# Reshaping a minibinder against a four-helix bundle protein

Our target was a four-helix bundle protein from the Microgenomates group.

Target sequence: MNSFDKLKAWQEAHKLVVMIYKVTTSFPKHEMYRLTDQLCRSASSIAAILVEGNSRGSRKEYIHFVFQARASLEELKYHLLLAKDLGYLDESLYNKLMAQVDLVGKLINGLLRYLKSSRNVQYPKSNI

Starting binder sequence: MSEEERRRAEHDRELERLAARIERLLRRRGDPHPEELARVLLRSFRAYHAEGVAAAREIVEVLR

Folding the sequences together gives this model.
Amino acid sequence: MNSFDKLKAWQEAHKLVVMIYKVTTSFPKHEMYRLTDQLCRSASSIAAILVEGNSRGSRKEYIHFVFQARASLEELKYHLLLAKDLGYLDESLYNKLMAQVDLVGKLINGLLRYLKSSRNVQYPKSNI
Amino acid sequence: MSEEERRRAEHDRELERLAARIERLLRRRGDPHPEELARVLLRSFRAYHAEGVAAAREIVEVLR
Repeated sequence: MNSFDKLKAWQEAHKLVVMIYKVTTSFPKHEMYRLTDQLCRSASSIAAILVEGNSRGSRKEYIHFVFQARASLEELKYHLLLAKDLGYLDESLYNKLMAQVDLVGKLINGLLRYLKSSRNVQYPKSNI
Repeated sequence: MSEEERRRAEHDRELERLAARIERLLRRRGDPHPEELARVLLRSFRAYHAEGVAAAREIVEVLR
């Protein structure tokens, strides 16, 4: 497995985590147990699940974790839309967040395609 | 202990300190599960040593 692809995916997921924690600081305090909690959990889980999957001993387990990370990303997308619809995110900030979500999604899907087409995590990828 | 093992141990100790700080900041903000959120983030950071330390510091700065 080329470590560059994994590091990039994690770095972009972490960037999304930072963005989510930053924007939720401005949300009404009554959302702390609901929307803010759901956003922060979903974002943090993406990065953590990618790391956890990579540490497993088999490609099959890794694929399962990557699917779980994708599910967390979809959950995050719904809650971001809800935050916009409730008026907590203006259109510009929502679009900025969704651009990062889309990038992470592409990296997750790329990783999933790579793992499904490979029998050995040591096989060369699009990078060294 | 090798030099590499010593550096990794230093990063791990710094991450423990930063994780404890993140937990306190999350608790101050009112997050309902600050220990769990800090633990999830720590698992992510621990895998990437120096990059993980930098990432933890970014979260601290956002929450300060």

Every structure and outcome here came from computer prediction, and none was measured in a laboratory.

## The binder's loop and the start of helix 2

With D31S and L37V, the first mutant ranked far below our baseline, the starting design, in predicted binding. Leu37, on binder helix 2, had rested against target Arg41, which the shorter valine hardly reached. Binder position 31 only skimmed the target, before and after. On binder helix 1, Leu26 left target Tyr21, and Arg29 lost its hydrogen bonds to target Thr24 and the Tyr21 backbone, suggesting that this whole end had loosened.

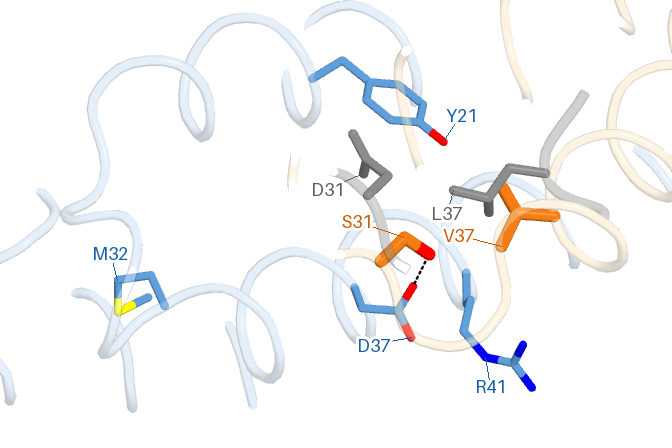
L37V and D31S near target Tyr21, Met32, Asp37 and Arg41, with old side chains gray, new ones orange and target residues blue. Dashes in these pictures mark polar contacts in a single prediction; only those that persist from model to model count as bonds in the text.

Swapping in H33A and E36Q left a much weaker predicted binder. Binder Glu36 had formed a salt bridge with target Arg41, which neutral glutamine merely grazed, and binder Leu37 slipped off that arginine too. The missing charge offered one explanation, though removing the binder's lightly engaged His33 may also have mattered.

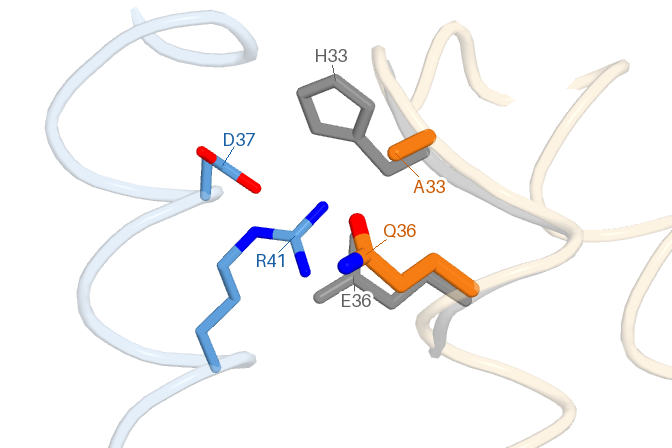
H33A and E36Q beside target Asp37 and Arg41.

## Along the target's face, from Trp10 to Arg41

Y48L and A55Q made the binder much worse in the prediction. Its Tyr48 had lain against target Leu7, Trp10 and Val51, while its Ala55, on helix 3, had fitted against target Trp10 and His14, with a backbone hydrogen bond to the histidine. The mutant could not be placed reliably. Leucine may have covered too little of that hydrophobic surface, or glutamine may have crowded a tight spot.

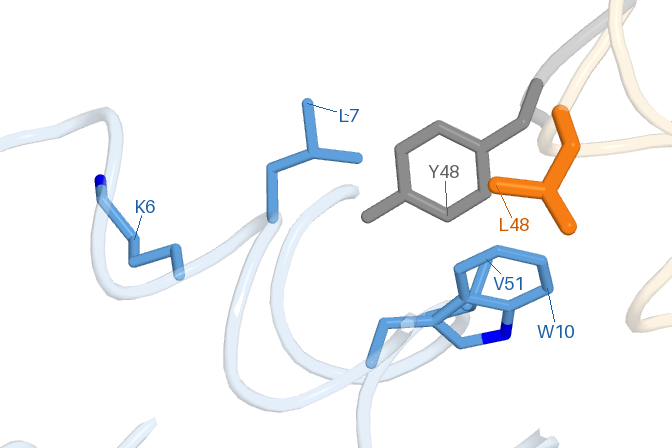
Y48L among target Lys6, Leu7, Trp10 and Val51.

Compared with the baseline, L26F and L37Y produced looser predicted binding. Binder Phe26 still met target Tyr21, and binder Tyr37 kept the contact with target Arg41 while adding a hydrogen bond to target Asp37. Although binder Ser44 shifted away from target Ala47, the contacts did not readily explain the decline.

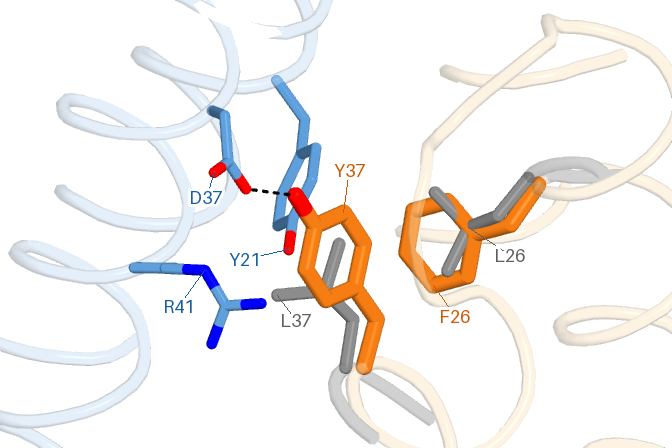
L37Y and L26F with target Tyr21, Asp37 and Arg41.

With S44V and E58N, the mutant was predicted to fall well below the baseline, and it had no dependable pose. Binder Ser44 had hydrogen-bonded to target Trp10 while sitting against target Ala47 and Ala48, and binder Glu58 had hydrogen-bonded to target His14. Valine added bulk and removed the hydroxyl, and asparagine had a shorter reach, so either could have been responsible.

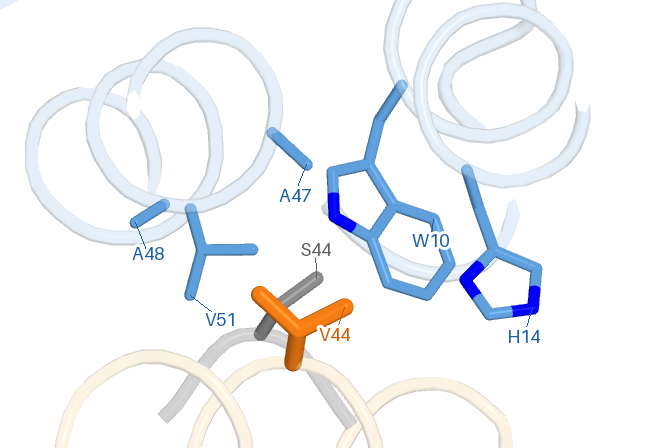
S44V near target Trp10, His14, Ala47, Ala48 and Val51.

Once R29L and A55E went in, the binder ended up far weaker in the prediction, with its placement uncertain. Leucine could not supply the side-chain hydrogen bonds that binder Arg29 had made to target Thr24 and the Tyr21 backbone. At binder position 55, glutamate brought size and charge where a methyl group had fitted against the target's rings.

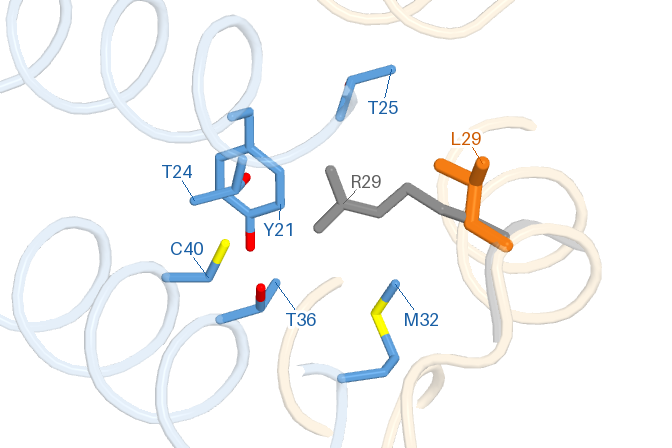
R29L laid onto the earlier design's pose, near target Tyr21, Thr24, Thr25 and Met32.

P32I and E51I made modelled binding much worse. The binder's Pro32 had nestled against target Met32, Tyr33 and Asp37, whereas its Glu51 had only brushed the target. Losing proline's rigidity could have changed the loop, but without a trustworthy pose the cause stayed open.

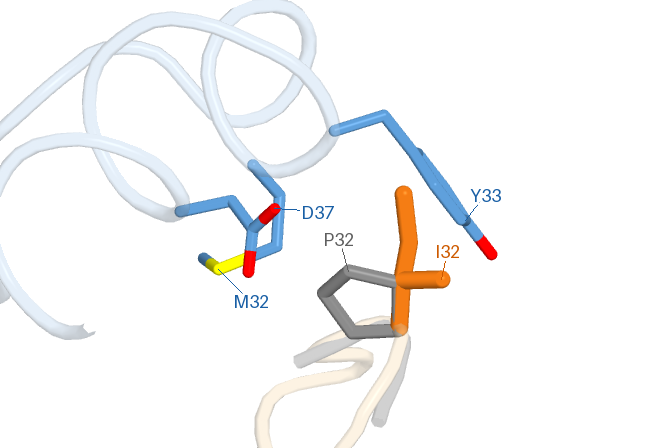
P32I laid onto the earlier design's pose, beside target Met32, Tyr33 and Asp37.

## Target Tyr21 and the patch around Trp10

Against the baseline, A19G and L26I produced tighter predicted binding, and both were carried forward. Binder position 19 made no lasting target contact in either form, and Ile26 touched target Tyr21 more lightly than leucine had. Meanwhile, binder Arg29 settled against that tyrosine and binder Glu51 against target Leu7. A small adjustment of the helices may have helped, though neither replacement could be credited alone.

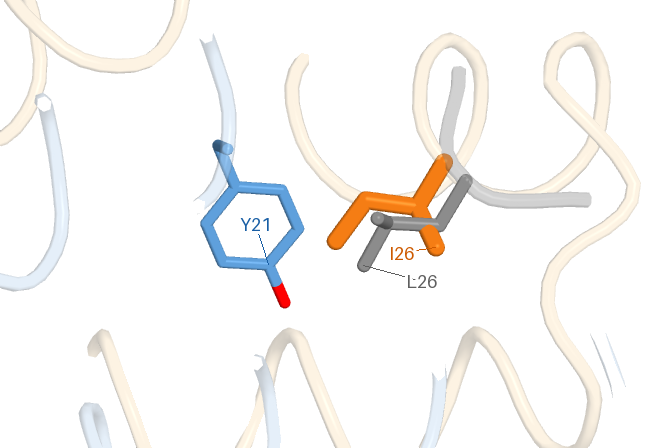
L26I beside target Tyr21.

With P32E and Y48F, the mutant ranked above this new baseline in predicted binding and took its place. Binder Phe48 kept the contacts with target Leu7, Trp10 and Val51 and added Lys6, so the ring seemed sufficient without its hydroxyl. Binder Glu32 stayed against target Tyr33 but came near the like charge of target Asp37. Better packing, including binder Leu37 against target Cys40, may have outweighed that repulsion. Evidently the proline was dispensable here.

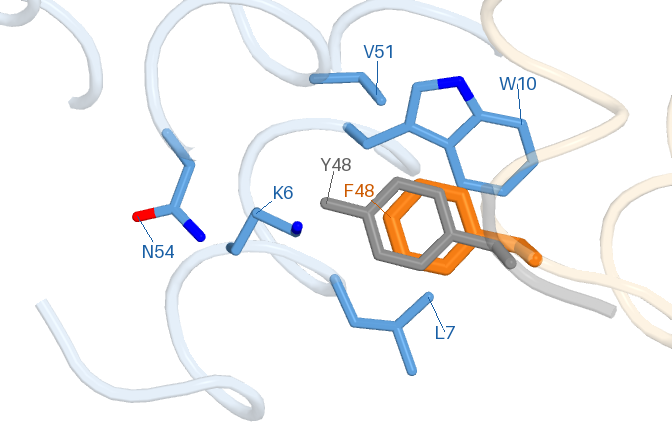
Y48F among target Lys6, Leu7, Trp10, Val51 and Asn54.

Swapping in L41V and F48L gave a far weaker predicted binder. The binder's Leu41 had leaned on target Tyr21 and Ser44, which valine scarcely reached. Its Leu48 kept target Trp10 but let go of Lys6, Leu7 and Val51. Binder Ile26, which lay against target Tyr21 in this baseline, also lost that contact. The smaller side chains probably left the interface underfilled.

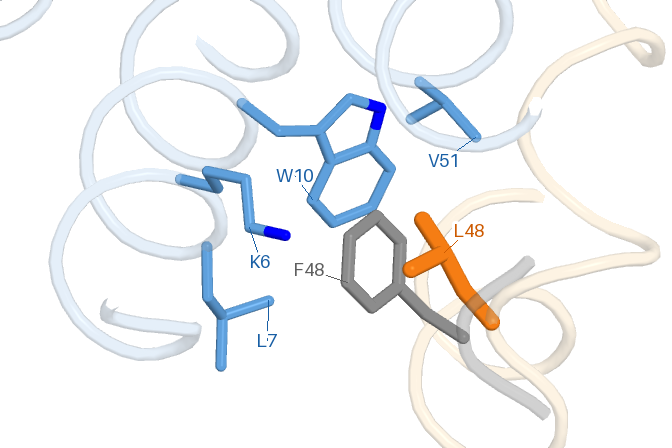
F48L with target Lys6, Leu7, Trp10 and Val51.

E36A and A55E made computed binding far worse, and no reliable pose emerged. Alanine removed the binder's charged partner for target Arg41, and glutamate again displaced the small residue facing target Trp10 and His14. Every enlargement of binder Ala55 had accompanied a large drop, which suggested crowding, although each came with another replacement.

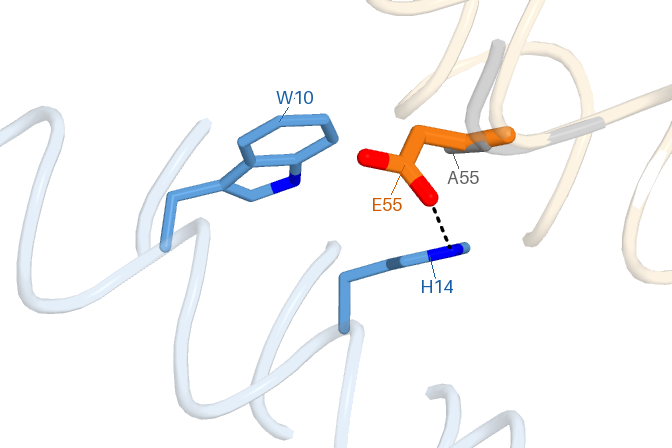
A55E beside target Trp10 and His14.

Relative to the baseline, R43E and F48N produced much looser predicted binding. Binder Arg43 had formed a salt bridge with target Glu52, and reversing the charge removed it. At binder position 48, small, polar asparagine retained only target Trp10 and seemed a poor match for the hydrophobic patch. Binder Ala55 also lost its backbone hydrogen bond to target His14.

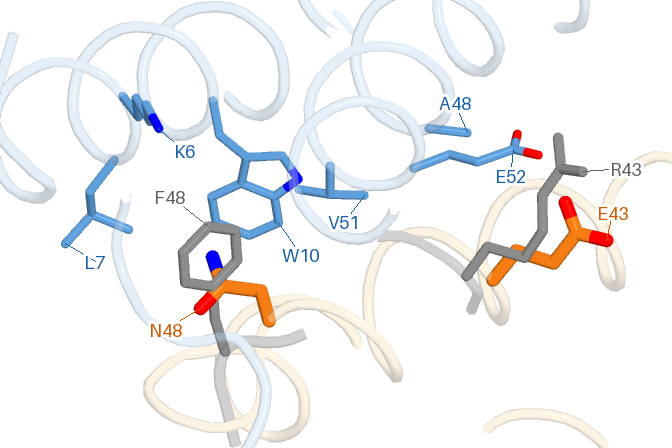
F48N and R43E near target Leu7, Trp10, Val51 and Glu52.

With F45Y and E58K, the mutant ranked far beneath the baseline in the prediction and could not be positioned with confidence. Binder Phe45 had pressed against target Trp10 and His14, where an added hydroxyl may have lacked room. Binder Glu58 had hydrogen-bonded to that histidine and touched target Val18, and lysine could not stand in as a hydrogen-bond acceptor.

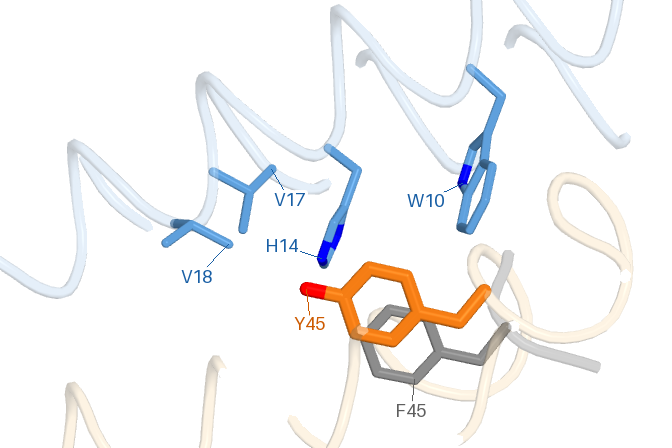
F45Y laid onto the earlier design's pose, near target Trp10, His14, Val17 and Val18.

## The end of binder helix 1 and the length of helix 2

After R28E and E36Y went in, the binder was predicted to bind about as well as the baseline, which stayed unchanged. Binder position 28 gave up only a glancing contact with target Lys29. Binder Tyr36 lay against target Arg41 in place of glutamate's salt bridge. Aromatic rings often pair well with arginine, so tyrosine may have compensated in a way that glutamine and alanine could not.

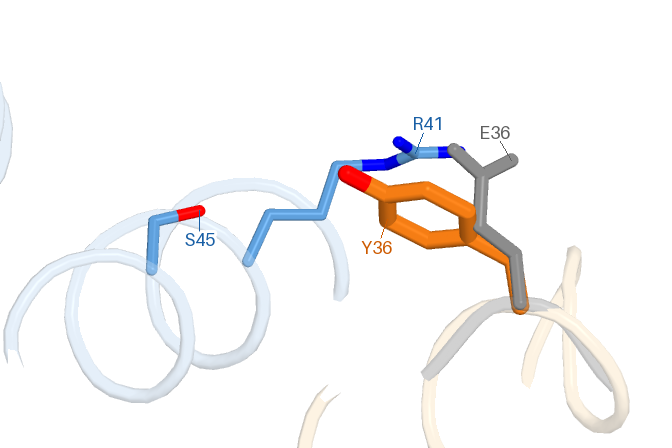
E36Y beside target Arg41 and Ser45.

R29Q and E32R made predicted binding much worse. In this baseline, binder Arg29 lay along target Tyr21 and hydrogen-bonded to its backbone and to target Thr24 and Thr25. Glutamine lost all of that and only brushed target Met32. Since binder Arg32 kept the contact with target Tyr33, position 29 looked the likelier cause.

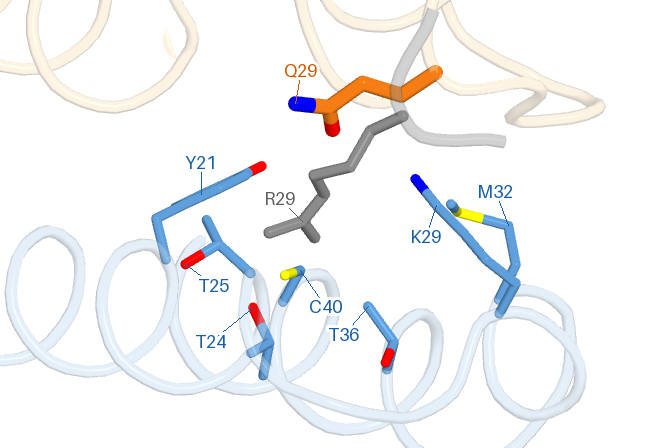
R29Q near target Tyr21, Thr24, Thr25, Lys29 and Met32.

Set against the baseline, I26V and R29G produced far looser computed binding, with no settled pose. Valine shortened a binder side chain that had met target Tyr21. Glycine removed the arginine side chain with its hydrogen bonds, and may also have frayed the end of binder helix 1.

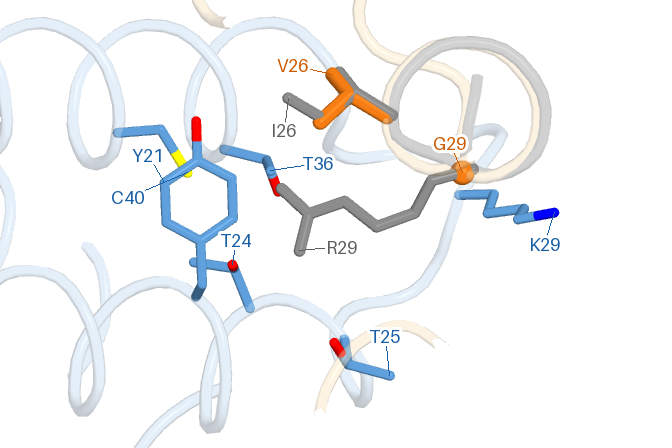
R29G and I26V laid onto the earlier design's pose, near target Tyr21, Thr24, Thr25 and Lys29.

With L37K and F48Y, the mutant ranked above the baseline in predicted binding, and both replacements were kept. Binder Leu37 had touched target Cys40 and Arg41, whereas lysine lay against target Asp37 and formed a salt bridge with it. The restored binder Tyr48 covered target Leu7, Trp10 and Val51 but no longer Lys6, and binder Arg43 lost its salt bridge to target Glu52. The new charge pair, which neither valine nor tyrosine could have offered at position 37, was a plausible source of the gain, though it was never tested alone.

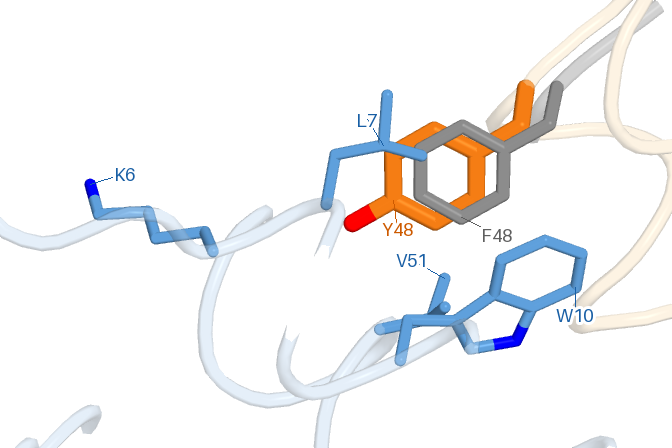
F48Y among target Lys6, Leu7, Trp10 and Val51.

## The whole interface

That mutant was the best design overall. It carried A19G, L26I, P32E and L37K, had a confidently predicted interface, and was expected to bind far better than the starting design.

Final binder sequence: MSEEERRRAEHDRELERLGARIERLIRRRGDEHPEEKARVLLRSFRAYHAEGVAAAREIVEVLR

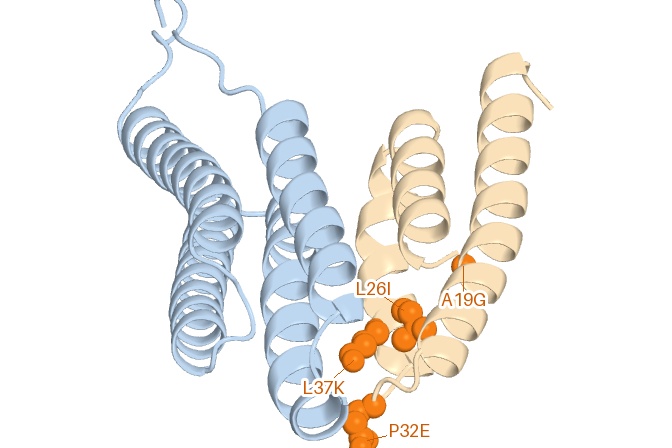
The final complex, with the target pale blue, the binder pale orange and side chains that differ from the start as orange spheres.

So what did this target want from a binder? Because replacements came in pairs, the preferences at single positions remained inferences.

Around target Trp10 and His14, the predictions favored an aromatic ring at binder position 48, either phenylalanine or tyrosine, that also reached target Leu7 and Val51. Beside it, the best binders kept small Ser44 and Ala55, aromatic Phe45 and hydrogen-bonding Glu58. Around target Val18 and Tyr21, they presented hydrophobic Ile26, Leu41, Ile59 and Val62, with their long Arg29 donating hydrogen bonds to the target's Tyr21 backbone, Thr24 and Thr25.

At the charged patch, the predictions favored lysine at binder position 37 opposite target Asp37, and glutamate or tyrosine at binder position 36 opposite target Arg41. They disfavored binders that shortened Arg29, lost the ring at 48, enlarged Ser44 or Ala55, replaced Glu58, or trimmed position 37 or 41 to valine.